The target was p53 and DNA damage-regulated protein 1, from Nematocera.

Target sequence: MASNSRKMTEILQETERVADQVLMRKQELIALDKRRQETREAIRTIRKSFPQEDSKLWITVGSMLMKQKQPKALELLQKDADQIEEEIKRIRTEQKLLISRQRDLEHESPLRGFDLKPMSAAEINAIRSNLPQF

Starting antibody Fv, numbered sequentially along each chain: VH: EVTLKESGPALVKPTQTLTLTCTFSGFSLSLAGIHAGWIRQPPGKALEWLANIKGNGKKYYNPSLKNRLTISKDTSKNQVVLTMTNMDPVDTATYYCARVEFGSFEVWGQGTMVTVSS VL: DIQMTQSPSSLSASVGDRVTITCLASEDIDNFLAWYQQKPGKAPKLLIYAASTLESGVPSRFSGSGSGTDYTLTISSLQPEDFATYYCQQEIDYPLTFGGGTKVEIK

A model of the two together, with the target as the first chain:
């Protein structure tokens, strides 16, 4: 059954590739969350420590260091916060599509012809462990 | 100190439109691109998110309310306004406004009870 | 929509007890979770955001932990002022959603 063995290998290879992409998106979300918290704390610190609108202070927005009055500094940081949140939504959307693809590949597994239930990650790993060469 | 206060009618008849106003004190709505939101709580029940408005003007609504909601802000009055159309007795709740920070609600108003009945 | 399931719905405890409240999300929320405390007749108060970061002015006896779909609020030594209802809320996807609440009562 060379055709079925080739199809099984292709499904398992695509399954691993999609799993790696899911992990990459999760790592991107963790990095974006760290930036989000740093931006939140910067905004709170400025509001608490520099309440006067005429104060000038050094801020970092993205990779740019700039000196701004307190209202402009808060505005620029809030714009950066909005961009971070939009990027989080974009990455989250991509992650959901990848997870959906991962579930579709589980339904196309070599055992699907004998079992209509989705395979667990453990069952997929067991089949992967018993395959000749990857 | 930053405080928020909701105002609006305590009693609304079914099918009427509810308008609630949230007034910010101790902080200018124009100063930092303030993000604001509305949450409600039926008596003895859980919190339910209604809408957010961001400093850049983007608006987000709870889709379960089927376009009944409108949120806006008036920075000259330091106010955020929520409008909810076609009120029904199931909409009886305490309505809260809040300052939003990255999807969480850091400062809340005291809430206003809205009863919807004939 | 992300469903948030809190347990228990209520509990009774004594001053000084360790209290643990669990919040389960219907999908991975990547630590995008807040906890709120609400006393009767009052607005909720933010305790914790980003799953584990204490809001300014919140006592250190409060802590948040967890990852993925499973999150926990812990009160290490319950105080008289801690008798309240606690809510979790996911902060990653619209619509923003809350748990059903956990009422902490005096024993």
């Amino acid at each position: 059954m060379a055709s079925n063995s080739r199809k099984m290998t292709e499904i398992l290879q695509e399954t691993e590739r999609v799993a790696d992409q899911v992990l990459m998106r999760k790592q991107e979300l963790i990095a974006l969350d760290k930036r989000r918290q740093e931006t939140r704390e910067a905004i709170r610190t400025i509001r608490k420590s520099f309440p006067q609108e005429d104060s000038k202070l050094w801020i970092t927005v993205g990779s740019m260091l700039m000196k701004q009055k307190q209202p402009k500094a808060l505005e620029l940081l809030q714009k950066d916060a909005d961009q971070i949140e939009e990027e989080i939504k974009r990455i989250r959307t991509e992650q959901k599509l990848l997870i959906s693809r991962q579930r579709d590949l589980e339904h196309e597994s070599p055992l699907r012809g004998f079992d209509l239930k989705p395979m667990s990650a453990a069952e997929i790993n067991a089949i992967r462990s018993n395959l000749p060469q990857f | 100190e930053v405080t928020l206060k909701e105002s609006g009618p305590a009693l609304v008849k079914p099918t009427q439109t509810l308008t609630l106003t949230c007034t910010f004190s101790g902080f200018s709505l124009s100063l930092a691109g303030i993000h604001a939101g509305w949450i409600r709580q039926p008596p003895g029940k859980a919190l339910e998110w209604l809408a957010n408005i961001k400093g850049n003007g983007k608006k987000y609504y709870n889709p379960s309310l089927k376009n009944r909601l409108t949120i806006s802000k008036d920075t000259s009055k330091n106010q955020v306004v929520l409008t909810m159309t076609n009120m029904d007795p199931v909409d009886t709740a305490t309505y809260y406004c809040a300052r939003v920070e990255f999807g969480s609600f850091e400062v809340w108003g005291q809430g206003t009870m809205v009863t919807v009945s004939s | 929509d992300i469903q948030m399931t809190q347990s228990p719905s209520s509990l009774s405890a004594s001053v000084g007890d360790r209290v643990t409240i669990t919040c389960l999300a219907s999908e991975d929320i990547d630590n995008f979770l807040a906890w709120y405390q609400q006393k009767p007749g009052k607005a909720p108060k933010l305790l914790i955001y980003a799953a584990s970061t204490l809001e300014s002015g919140v006592p250190s006896r409060f802590s948040g932990s967890g990852s993925g779909t499973d999150y926990t609020l812990t009160i290490s030594s319950l105080q008289p002022e801690d008798f309240a209802t606690y809510y979790c809320q996911q902060e990653i996807d619209y619509p923003l959603t809350f748990g059903g609440g956990t009422k902490v009562e005096i024993k």

Every structure and every effect on binding described here came from computation, not experiment.

The first mutant carried VH His35Arg, replacing a CDR-H1 histidine that hydrogen-bonded to target Gln78 and Asp82. The swap was predicted to leave binding far weaker than in the template (the best design so far, here the starting Fv). No reliable complex could be modelled. Arginine was probably too long for the histidine's polar contacts, even with an acid nearby.

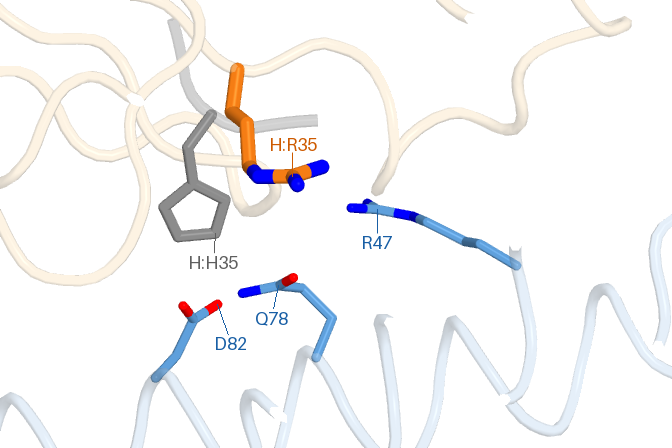
VH His35Arg is laid onto the template's pose near target Arg47, Gln78 and Asp82, with the old side chain gray, the new one orange and target residues blue. The close-ups each come from a single predicted structure, whose polar contacts are dashed; only those that persist from model to model count as bonds in the text.

VH Phe102Glu replaced a CDR-H3 residue that lay against target Arg36, Thr39, Arg40 and Ala81 and made a backbone hydrogen bond to Arg36. With this swap, the complex was expected to be much less stable. Its geometry was uncertain, but the site likely needed a ring covering the nonpolar stems of the arginines more than a charge complementing their tips.

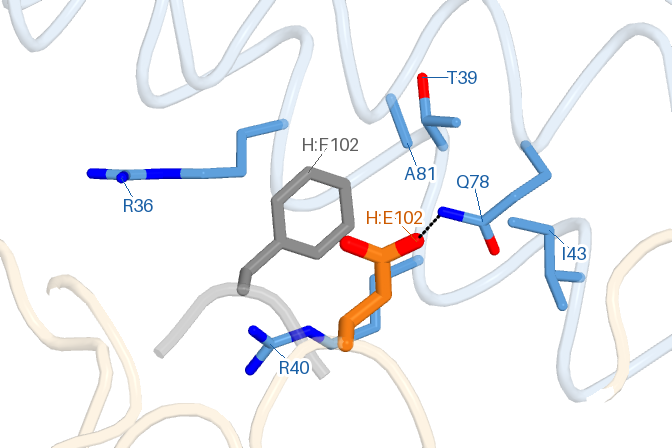
VH Phe102Glu is shown with target Arg36, Thr39, Arg40 and Ala81.

VH Gly33Val and VL Phe32Gly came together. The glycine grazed target Gln78, while the CDR-L1 phenylalanine rested on target Asp33, Arg36 and Ile88. Computationally, this mutant bound more favorably than the template, and it became the new template. The valine only brushed target Glu75 and Gln78, and the new glycine only brushed target Arg36.

Elsewhere, VH Leu29 met target Leu74 and VH Glu106 gained a salt bridge to target Arg47. Hydrogen bonds from VH Phe102 and Ser104 were lost, as was the contact of VL Tyr49 with target Gln37. The gain may have come from the Fv settling differently, and neither swap could be credited alone.

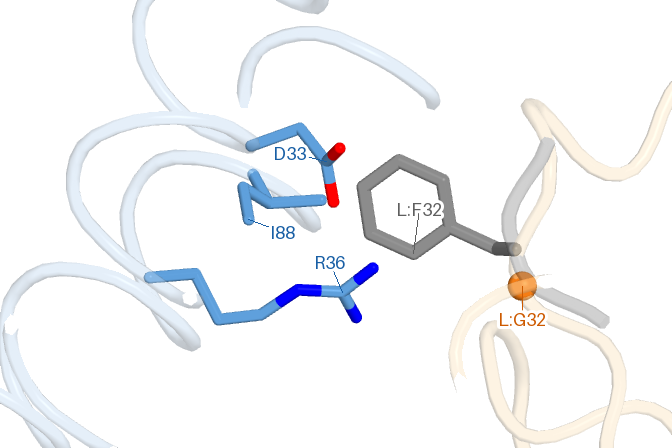
VL Phe32Gly is shown with target Asp33, Arg36 and Ile88.

VH Leu29Phe enlarged the CDR-H1 residue that now touched target Leu74. For this swap, predicted binding stayed about where it was, and the template was kept. The ring reached target Gln70 as well as Leu74, and VH Phe102 gained a backbone hydrogen bond to target Arg40. Salt bridges from VH Glu101 to target Arg44 and from VH Glu106 to target Arg47 disappeared, perhaps cancelling those gains.

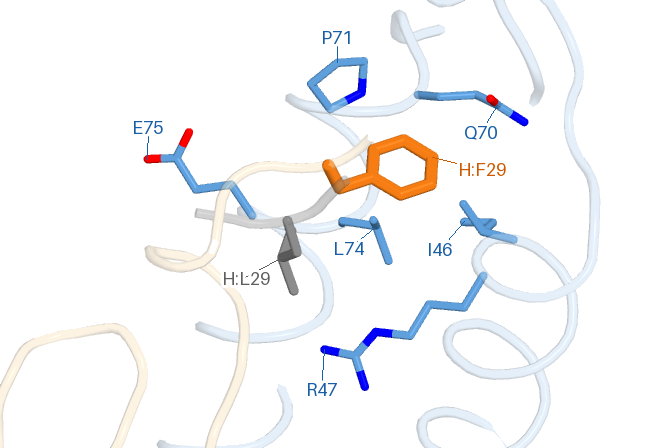
VH Leu29Phe is shown with target Arg47, Gln70 and Leu74.

VH Leu29Trp altered the same contact with target Leu74, while its companion VL Asp93Trp replaced a CDR-L3 acid paired with target Arg92 and Lys96. Set against the template, the mutant bound far more weakly in the model. VH Trp29 covered target Gln70, Pro71 and Leu74, and VL Trp93 leaned on target Arg92 with no charge pairing. VH Glu101 stopped packing against target Arg40, and the same VH salt bridges vanished as with Leu29Phe. Since that swap had been tolerated, losing VL Asp93 was the likelier cause, though neither tryptophan was tested alone.

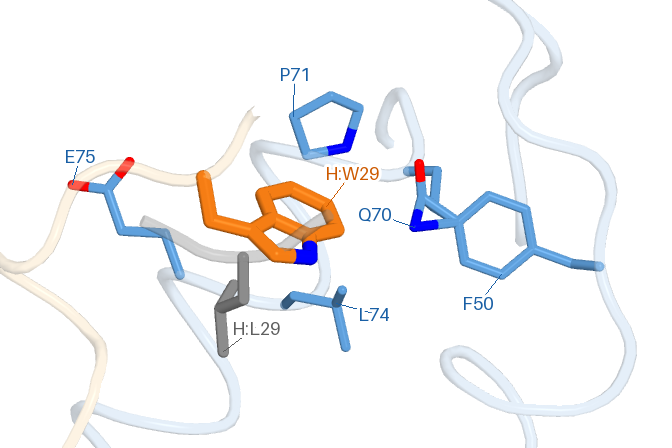
VH Leu29Trp is shown with target Gln70, Pro71 and Leu74.

VH Lys54Arg changed a CDR-H2 lysine that formed salt bridges with target Glu85 and Glu86. The swap was predicted to leave binding about as tight, and it was not carried forward. Arginine paired with target Asp82 and lay against Glu85, apparently trading one partner for another on this acidic stretch of helix.

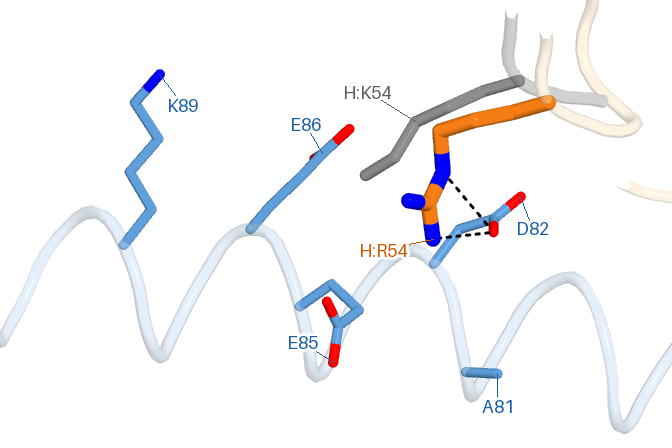
VH Lys54Arg is shown with target Asp82, Glu85 and Glu86.

VH Val33Ala was combined with VH Glu101Asn. The valine lightly touched target Glu75 and Gln78, and the CDR-H3 glutamate lay along target Arg40 and Arg44, with salt bridges to Arg44 and Arg47. Given both swaps, the complex was expected to be about as stable as before, so the template stayed. VH Ala33 skimmed target Arg47 and Gln78, VH Asn101 kept only the packing against target Arg40, and VH Phe102 reached target Ile84. Either the glutamate's salt bridges added little or the other changes made up for them.

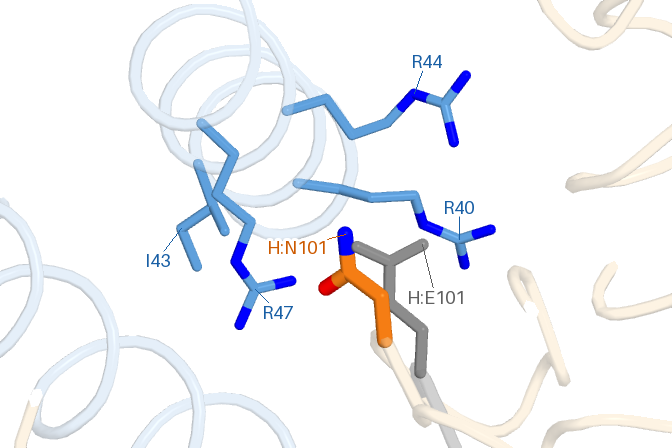
VH Glu101Asn is shown with target Arg40, Arg44 and Arg47.

VH Lys58Arg exchanged the CDR-H2 lysine that paired with target Glu86. Computationally, the mutant bound comparably to the template and did not replace it. Arginine made the same salt bridge, suggesting that either basic side chain would serve.

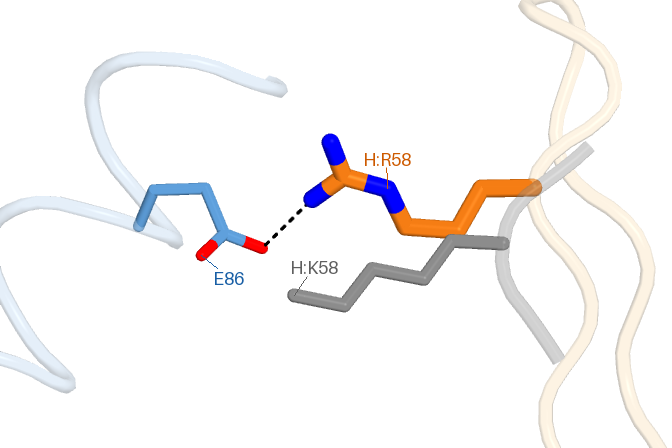
VH Lys58Arg is shown with target Glu86.

VH Glu101Tyr and VL Ile92Asp replaced the acid facing target Arg40, Arg44 and Arg47 and a CDR-L3 isoleucine seated on target Ile88 and Arg92. When it came to this pair, predicted binding got much worse. No dependable structure emerged to show new contacts, and the pair alone could not reveal whether the lost acid, the lost nonpolar contact or both were responsible.

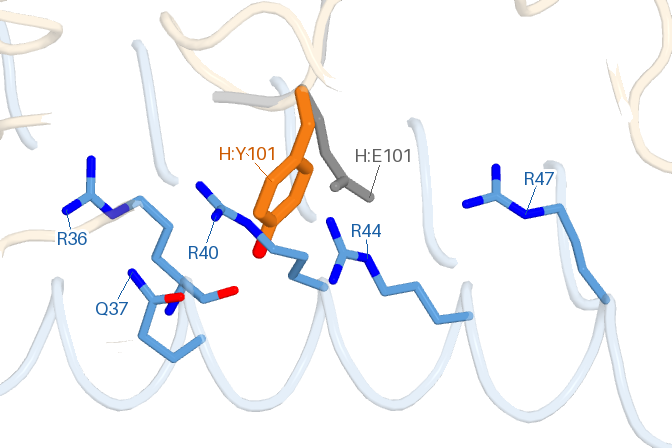
VH Glu101Tyr is laid onto the template's pose near target Arg40, Arg44 and Arg47.

VH Tyr60Phe removed the hydroxyl from a CDR-H2 tyrosine that hydrogen-bonded to target Glu86. Mutant and template bound about equally in the model, and the tyrosine was retained. Phenylalanine made no consistent contact with the target, so the hydrogen bond was probably worth little, as is common where water can substitute.

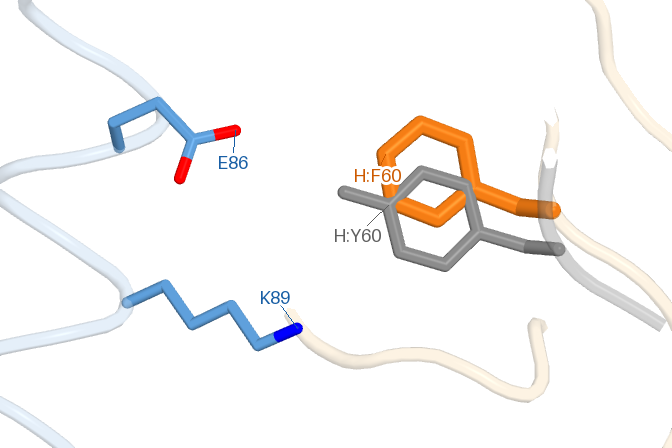
VH Tyr60Phe is shown with target Glu86 and Lys89.

VL Ile92Trp put a large aromatic group in place of the isoleucine touching target Ile88 and Arg92. The swap was predicted to leave the Fv binding far less tightly. The mutant could not be placed on the target with confidence. Although hydrophobic, tryptophan was plausibly too bulky to sit against this helix.

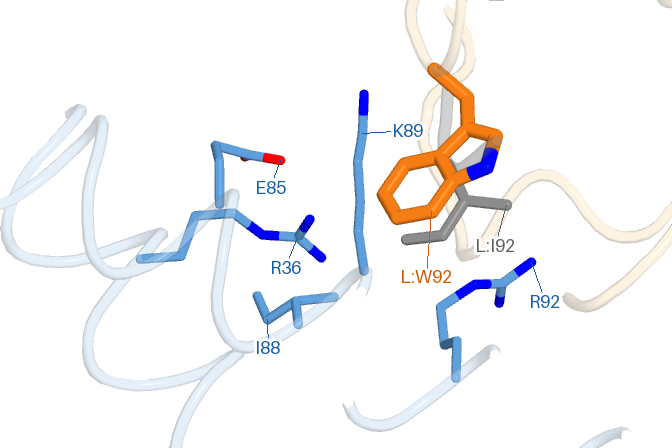
VL Ile92Trp is shown with target Ile88, Lys89 and Arg92.

VL Ile92Asp, this time alone, changed the same contact with target Ile88 and Arg92. With aspartate there, the complex was expected to be much less stable, and again no trustworthy structure resulted. Despite the basic target residues nearby, the position seemed to need a nonpolar side chain of moderate size. This swap was enough to account for the earlier pair's result, leaving the effect of VH Glu101Tyr unknown.

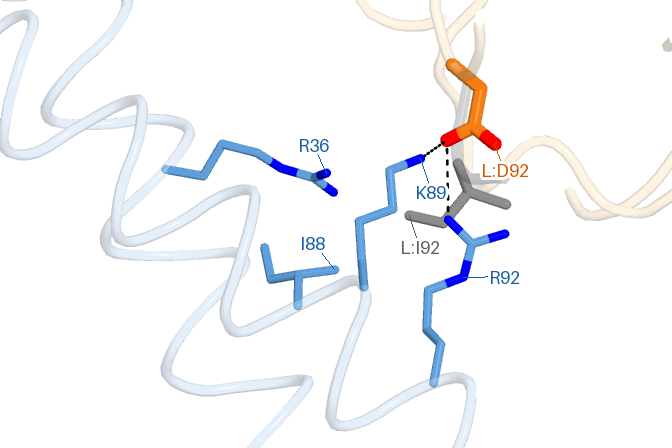
VL Ile92Asp is shown with target Arg36, Ile88, Lys89 and Arg92.

VH Lys54His placed a shorter, mostly neutral residue where lysine paired with target Glu85 and Glu86. Computationally, the mutant bound on a par with the template, which was kept. Histidine had no lasting contact with the target. Together with the arginine result, this suggested that salt bridges from this position contributed little.

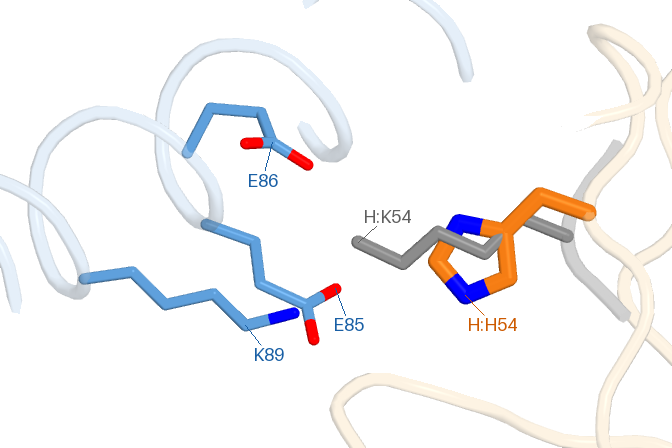
VH Lys54His is shown with target Glu85, Glu86 and Lys89.

VH Glu101Asp shortened the acid that lay against target Arg40 and Arg44 and paired with Arg44 and Arg47. Here predicted binding got better, and the mutant became the template. Aspartate formed salt bridges with target Arg40 and Arg44 and a backbone hydrogen bond to Arg40. VH Val33 now packed against target Ile43 and Leu74, while VH Leu29 left Leu74. VH Phe102 gained target Ile43 and lost Glu85. Because asparagine, of similar length, had brought no gain, short reach and charge together may have drawn the loops closer to the target, although the accompanying VH Val33Ala clouded that comparison.

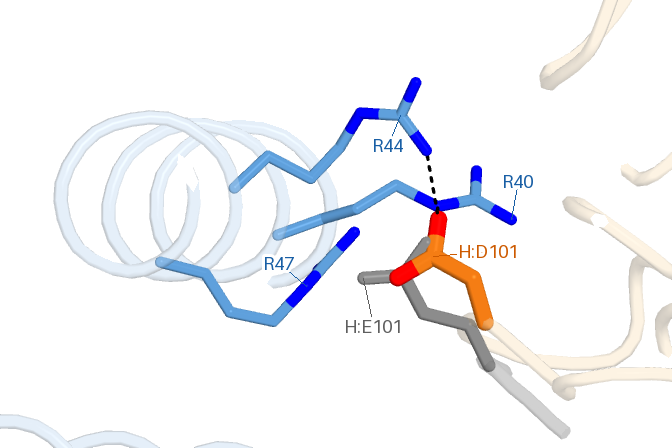
VH Glu101Asp is shown with target Arg40, Arg44 and Arg47.

VH Glu106Trp replaced a CDR-H3 acid that formed salt bridges with target Arg44 and Arg47. Compared with the template, the mutant was predicted to bind far more weakly. No convincing arrangement of the complex was found. A bulky neutral ring would forfeit the charge pairing and might also crowd the arginines.

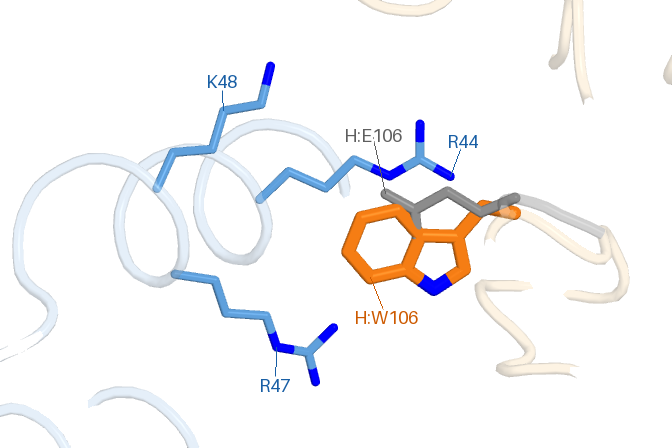
VH Glu106Trp is shown with target Arg44, Arg47 and Lys48.

The best design overall carried VH Gly33Val, VH Glu101Asp and VL Phe32Gly. It was predicted to bind far better than the starting Fv, with moderate confidence in the modelled interface.

Its sequence: VH: EVTLKESGPALVKPTQTLTLTCTFSGFSLSLAVIHAGWIRQPPGKALEWLANIKGNGKKYYNPSLKNRLTISKDTSKNQVVLTMTNMDPVDTATYYCARVDFGSFEVWGQGTMVTVSS VL: DIQMTQSPSSLSASVGDRVTITCLASEDIDNGLAWYQQKPGKAPKLLIYAASTLESGVPSRFSGSGSGTDYTLTISSLQPEDFATYYCQQEIDYPLTFGGGTKVEIK

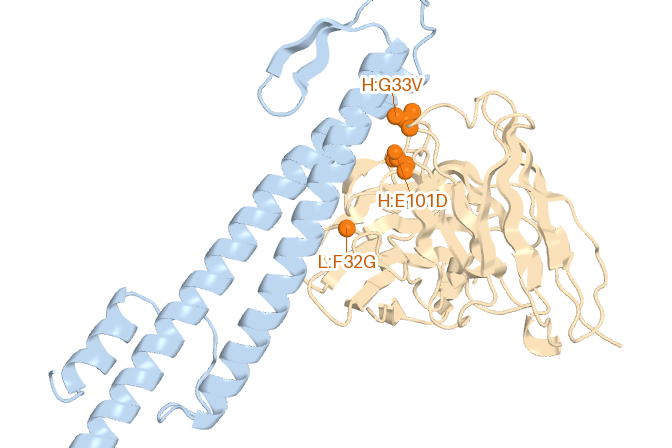
The whole final complex is shown with the target pale blue, the binder pale orange and side chains that differ from the start as orange spheres.

Against this helical surface, the predictions favored acids facing the target's basic patches, with well-fitted nonpolar residues beside them. VH Asp101, VH Glu106, VL Glu55 and VL Glu91 faced the patch of target Arg40, Arg44 and Arg47, with aspartate preferred to glutamate at VH 101. VL Glu27, Asp28, Asp30 and Asp93 faced the patch of target Lys26, Arg92 and Lys96, though most of these VL acids were never varied. The predictions also favored an aromatic ring at VH 102, a medium-sized hydrophobic residue at VL 92, a compact hydrogen-bonding histidine at VH 35, and VH Val33 together with VL Gly32.

VH 54, 58 and 60, near the target's acidic stretch, tolerated the swaps tried without gaining from them. The changes the predictions argued against were acids at VH 102 or VL 92, however close the target's arginines, bulkier residues at VH 35, VH 106 or VL 92, and probably loss of the acid at VL 93.